The binder, an antibody Fv, covered a surface of an Sm domain-containing protein from Trichonephila clavata built mostly from strands, where leucines, isoleucines and a loop tryptophan lay among polar and charged residues.

Target: MSATVDNVPIVNPRPFLRSLVGKWVIMKLKWGLTLKGRLVISDQYVNIQLDLVEIYDGETLLSHTHTILIRCNSMVYIHELHDEECEKIVSNWQSRGEFHEIQQQG

Starting design: VH: QVQLEQSGAEVKKPGSSVKVSCKASGPHFTAYEFSWVRQAPGQGLEWMGRIDADDGETNYAQKFQGRVTFTADKSTATSYMELRSLKSEDTAVYYCARALFFIINGPMDVWGLGTTVTVSS VL: DIVMTQSPLSLPVIPGEPASISCRSSQSLQNNFGNNFLDWYLQKPGQSPQLLIYLASNRASGVPDRFSGSGSGTDFTLTISRVEAEDVGVYYCLQNYDEDVYTFGGGTKLEIK

All interfaces were computer-generated, and the effects on binding were predicted from them rather than measured. Numbering ran sequentially along each chain; binder residues are marked VH or VL, and all others are the target's. Each trial altered the reference, the best design up to that point.

## Trial 1: VH 31 and 103

Changing VH alanine 31 to aspartate and VH isoleucine 103 to leucine sent computed binding far down. The originals had rested against target Trp31 and Ile68, respectively. The variant could not be placed reliably, so a cost from putting charge beside the tryptophan remained conjecture.

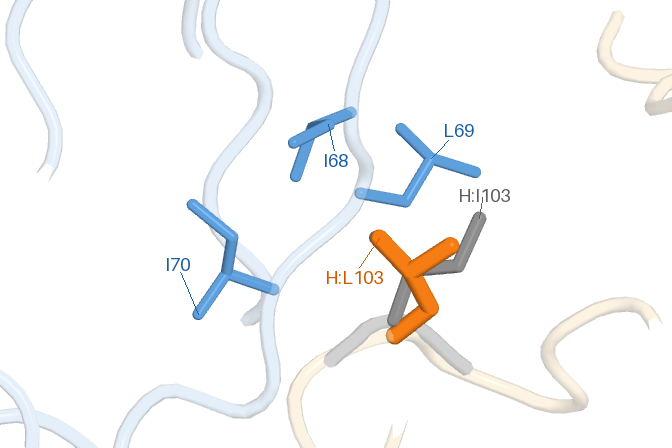
VH isoleucine 103 (gray, old) to leucine (orange, new), with target Ile68, Leu69 and Ile70 in blue. Here and below, any dashes link polar atoms that lie close in one sampled model; a bond that most other predictions lack is treated as absent in the text.

## Trial 2: VH 103, VL 37

With VH isoleucine 103 to phenylalanine and VL phenylalanine 37 to tryptophan, computed binding went down. The old side chains had met neighboring strand residues, Ile68 and Leu69. The larger replacements may have crowded that strand, but no dependable structure emerged.

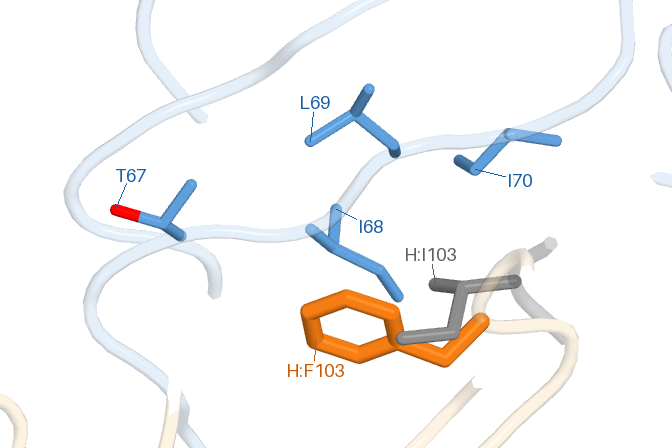
VH isoleucine 103 to phenylalanine, beside target Thr67 through Ile70.

## Trial 3: VH 28 and 102

VH histidine 28 to leucine plus VH phenylalanine 102 to isoleucine brought computed binding sharply down. The histidine had hydrogen-bonded to Asp57, which a leucine side chain cannot do. The phenylalanine had covered a hydrophobic patch of target Leu29, Trp31, Leu33, Leu35 and Ile55. The new contacts were uncertain.

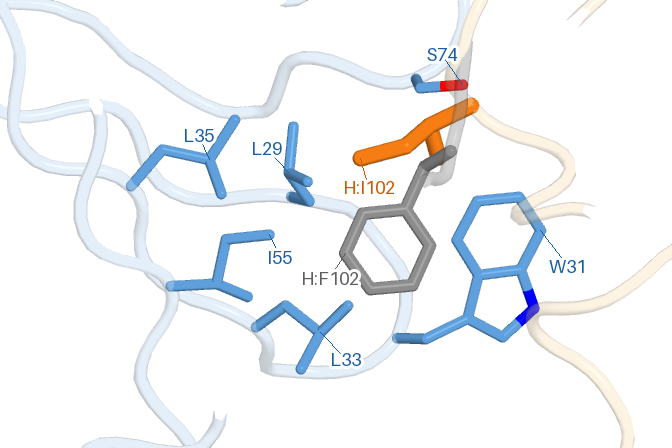
VH phenylalanine 102 to isoleucine, with target Leu29, Trp31, Leu33 and Ile55.

## Trial 4: VH 30 and 102

After VH threonine 30 to lysine and VH phenylalanine 102 to tyrosine, computed binding went up. The lysine only grazed Trp31, losing the threonine's backbone hydrogen bond. The tyrosine lay against Ile55, Thr65 and Ile68 and paired its backbone with Leu69, while VH Asn105 gained a hydrogen bond to Arg71. Closer attachment to this strand may have helped, though neither change was tested alone. Both entered the reference.

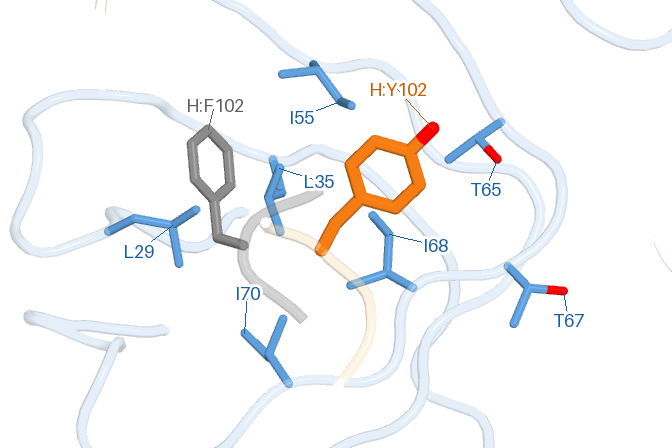
VH phenylalanine 102 to tyrosine, with target Ile55, Thr65 and Ile68.

## Trial 5: VL 32 and 58

VL asparagine 32 to glutamine and VL asparagine 58 to arginine drove computed binding far down. The first asparagine had lacked a lasting contact, and the second had only brushed Thr67. These sparse contacts did not explain the drop, and the variant's placement was unresolved.

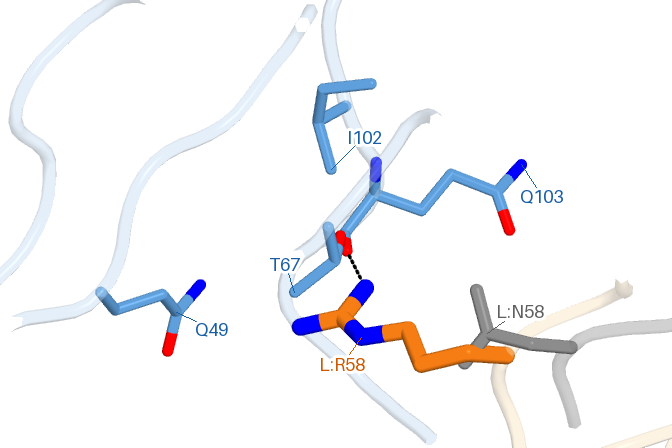
VL asparagine 58 to arginine, with target Gln49 and Thr67.

## Trial 6: VH 54, VL 35

VH aspartate 54 to tyrosine accompanied VL asparagine 35 to leucine, and computed binding went steeply down. The aspartate had skimmed target Lys30 and Trp31; the asparagine had leaned on Leu69. Without a trustworthy complex, the cause stayed open.

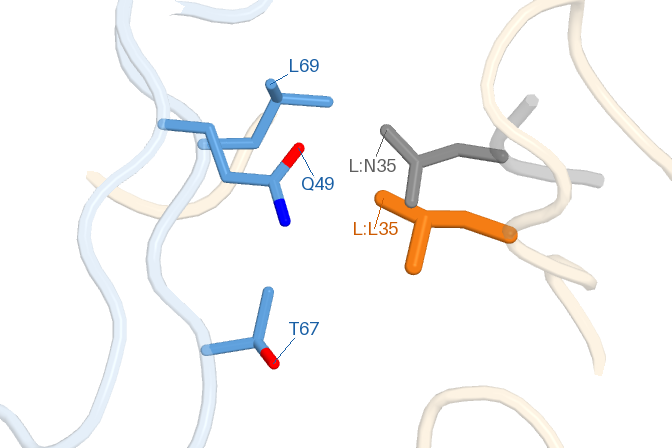
VL asparagine 35 to leucine, with target Gln49, Thr67 and Leu69.

## Trial 7: VH 31, VL 33

VH alanine 31 to glycine with VL phenylalanine 33 to tyrosine took computed binding down. Glycine, lacking a methyl group, lost Trp31. The tyrosine hydrogen-bonded to Asp43 but covered only Ile41 and Asp43, whereas phenylalanine had also reached residues including Asn47, Gln49 and Leu69. The binder shifted, and VH Tyr102 lost its backbone pairing. The new bonds apparently did not repay these losses.

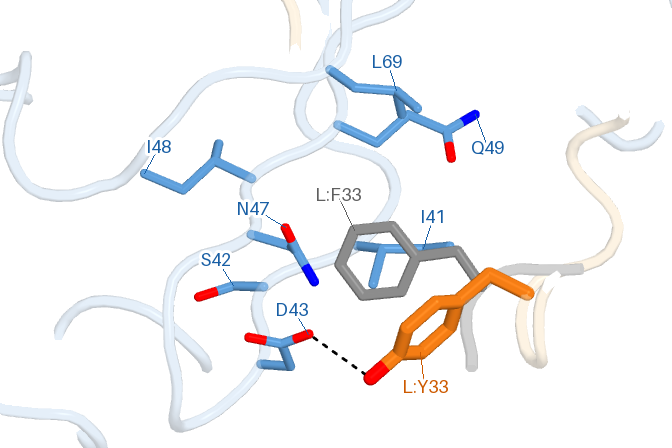
VL phenylalanine 33 to tyrosine, with target Ile41, Asp43 and Asn47.

## Trial 8: VH 31 and 102

When VH alanine 31 to glycine was paired with VH tyrosine 102 to phenylalanine, computed binding went far down. Glycine scarcely reached Trp31. In a shifted complex, the phenylalanine met target Leu29, Trp31 and Leu35, and its backbone bonded to Arg71 instead of Leu69. VH His28 and VH Phe101 both lost Leu33. Both glycine variants fared worse, suggesting without proving that the methyl mattered.

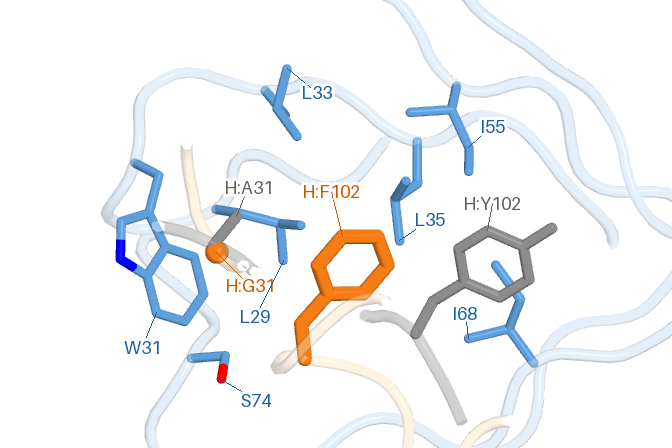
VH tyrosine 102 to phenylalanine and VH alanine 31 to glycine near target Leu29 and Trp31, with the old binder superimposed on the new pose.

## Trial 9: VL 35 and 37

VL asparagine 35 to glutamine and VL phenylalanine 37 to arginine pushed computed binding sharply down. Both originals had touched Leu69. A charged arginine would probably suit that leucine poorly, although the modelled arrangement was too uncertain to tell.

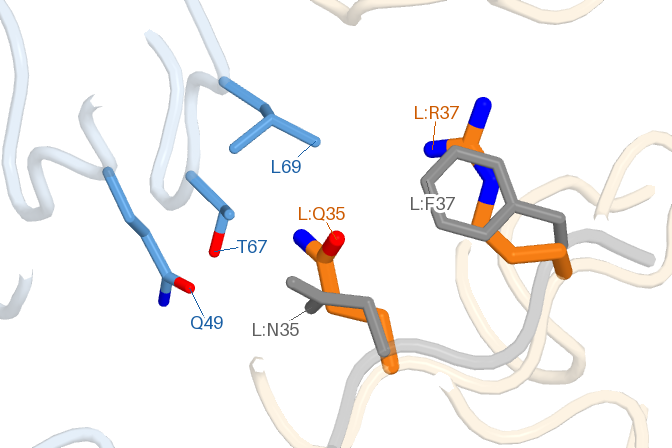
VL asparagine 35 to glutamine and VL phenylalanine 37 to arginine, with target Gln49 and Leu69.

## Trial 10: VH 101 and 104

With VH phenylalanine 101 to serine and VH isoleucine 104 to serine, computed binding went up. VH Ser101 gave up the hydrophobic patch and made a backbone hydrogen bond to Arg71. VH Tyr102 left Ile55, Thr65 and Ile68 for the vacated Leu29 and Trp31. VH Ser104 lost Ile70 but kept the backbone pairing with Leu69 and added a hydrogen bond to Asn47. Small polar residues may have let the loop follow the strand while one ring served the patch. The pair was carried forward.

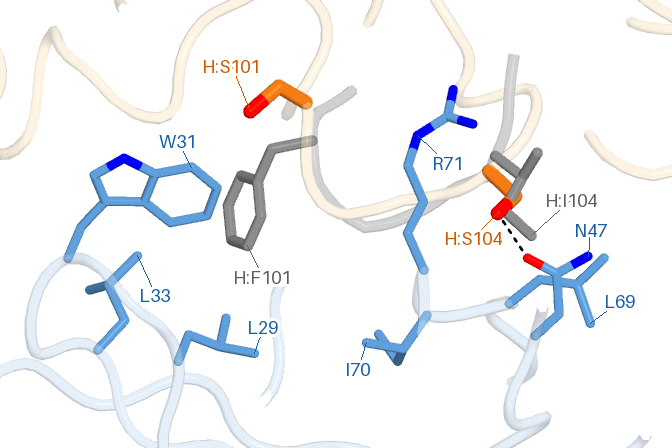
VH phenylalanine 101 and isoleucine 104, each changed to serine, with target Trp31, Asn47, Leu69 and Arg71.

## Trial 11: VL 35 and 54

VL asparagine 35 to leucine, now with VL tyrosine 54 to threonine, moved computed binding up. The leucine traded a hydrogen bond to Gln49 for packing against it, and kept Leu69. The framework tyrosine had hydrogen-bonded to Thr65 and the backbone of His66 and Thr67. Threonine made no stable contact, but VL Asn58 took over the bonds to Thr65 and Thr67. Both changes joined the reference. Trial 6's drop therefore probably reflected the accompanying change or the earlier background.

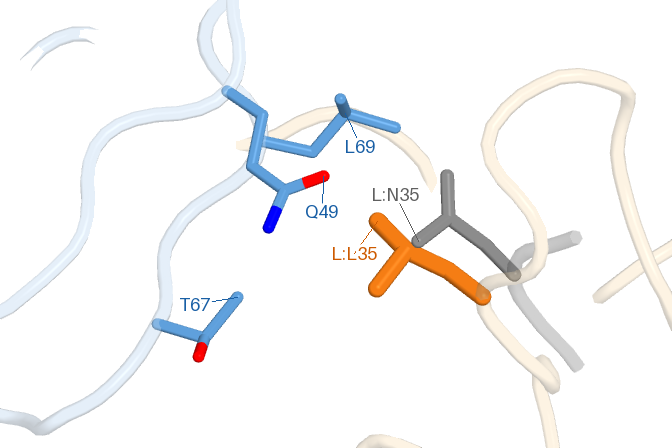
VL asparagine 35 to leucine, with target Gln49, Thr67 and Leu69.

## Trial 12: VL 55 and 58

Following VL leucine 55 to tryptophan and VL asparagine 58 to glutamine, computed binding went down. The tryptophan extended leucine's contact with Thr67 to Ile68 and Leu69. The glutamine kept asparagine's hydrogen bonds and added another to Thr67. These richer contacts did not account for the decline.

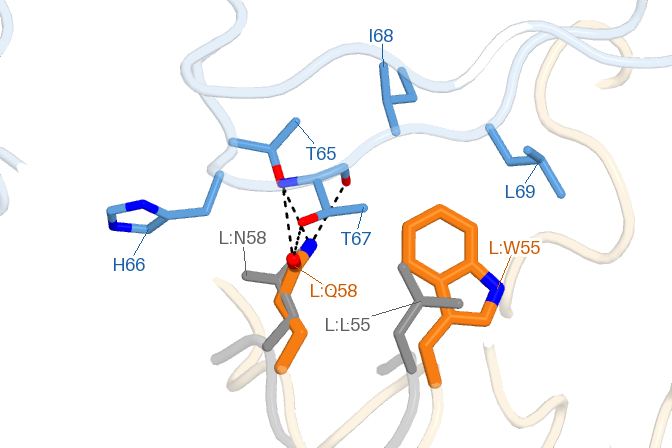
VL leucine 55 to tryptophan and VL asparagine 58 to glutamine, along target Thr65 through Leu69.

## Trial 13: VH 103 and 104

VH isoleucine 103 to phenylalanine and VH serine 104 to threonine sent computed binding far down. The ring reached beyond Ile68 to Ile55 and Ile70. Threonine preserved serine's hydrogen bonds but lost Arg71, and VL Asn58 lost its bond to Thr65. Extra bulk may have disturbed the loop's fit along the strand.

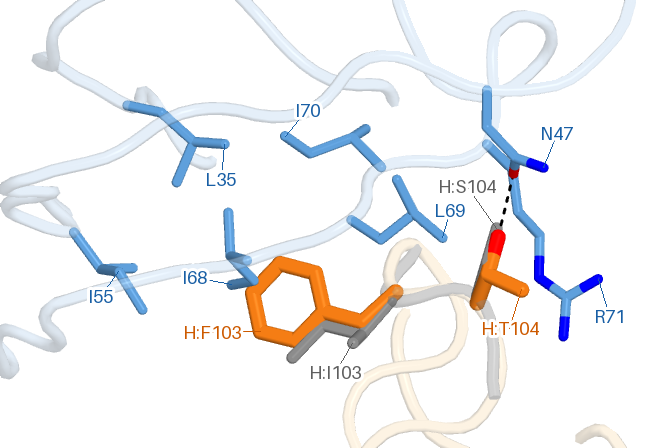
VH isoleucine 103 to phenylalanine and VH serine 104 to threonine, with target Asn47, Ile68 and Arg71.

## Trial 14: VH 104, VL 33

On changing VH serine 104 to proline and VL phenylalanine 33 to tyrosine, computed binding went down. Proline, with neither a hydroxyl nor a backbone NH, lost the hydrogen bonds to Asn47 and Leu69. The tyrosine again exchanged broad coverage for a bond to Asp43, and the salt bridge from VL Glu99 to Arg71 disappeared. Any of these losses could have contributed.

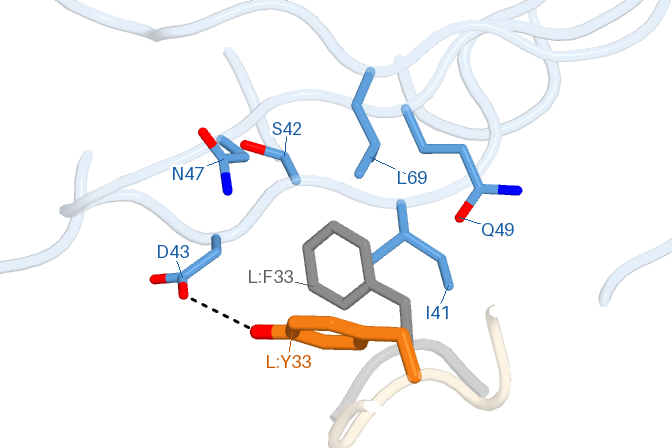
VL phenylalanine 33 to tyrosine, with target Ile41, Asp43 and Gln49.

## Trial 15: VH 33, VL 55

VH glutamate 33 to tryptophan and VL leucine 55 to arginine brought computed binding steeply down. Tryptophan reached Arg71, where glutamate had made no persistent contact. The new arginine stayed against Thr67 and bonded to its backbone, while VL Asn58 lost its hydrogen bonds and VL Leu35 lost Gln49. The long side chain may have displaced useful neighbors.

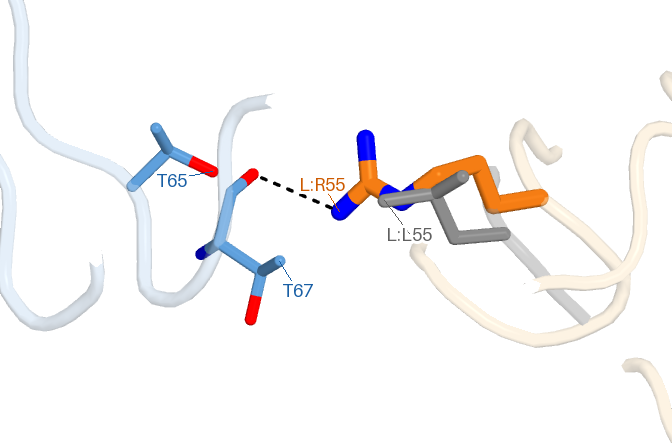
VL leucine 55 to arginine, with target Thr65 and Thr67.

## What the predictions favored

The best design came from trial 11, with computed binding far above the start. It carried VH Lys30, Ser101, Tyr102 and Ser104, and VL Leu35 and Thr54.

Final design: VH: QVQLEQSGAEVKKPGSSVKVSCKASGPHFKAYEFSWVRQAPGQGLEWMGRIDADDGETNYAQKFQGRVTFTADKSTATSYMELRSLKSEDTAVYYCARALSYISNGPMDVWGLGTTVTVSS VL: DIVMTQSPLSLPVIPGEPASISCRSSQSLQNNFGLNFLDWYLQKPGQSPQLLITLASNRASGVPDRFSGSGSGTDFTLTISRVEAEDVGVYYCLQNYDEDVYTFGGGTKLEIK

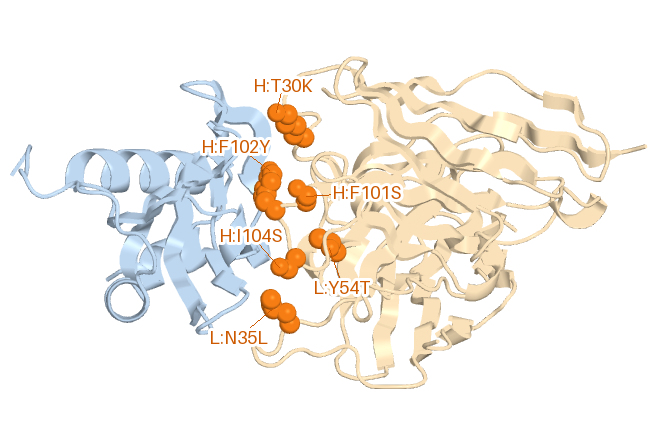
The final complex, with the target pale blue, the binder pale orange and side chains differing from the start as orange spheres.

Because changes came in pairs, individual preferences remained inferences. The predictions favored a third VH loop whose backbone hydrogen-bonded to target Leu69 and Arg71. That loop had small polar residues at VH 101 and 104, tyrosine at VH 102 over Leu29, Trp31 and Leu33, and isoleucine at VH 103 against Ile68. Nearby, VH Ala31 met Trp31 and VH His28 bonded to Asp57.

In VL, they favored nonpolar side chains around target Leu69, supplied by VL Phe33, Leu35 and Phe37. VL Leu55 and Asn58 suited the threonine-bearing stretch, and acidic VL Glu99 complemented Arg71.

Predicted binding suffered in variants with glycine or aspartate at VH 31, leucine or phenylalanine at VH 103, threonine or proline at VH 104, tyrosine at VL 33, or larger residues at VL 37, 55 and 58, even where new contacts appeared.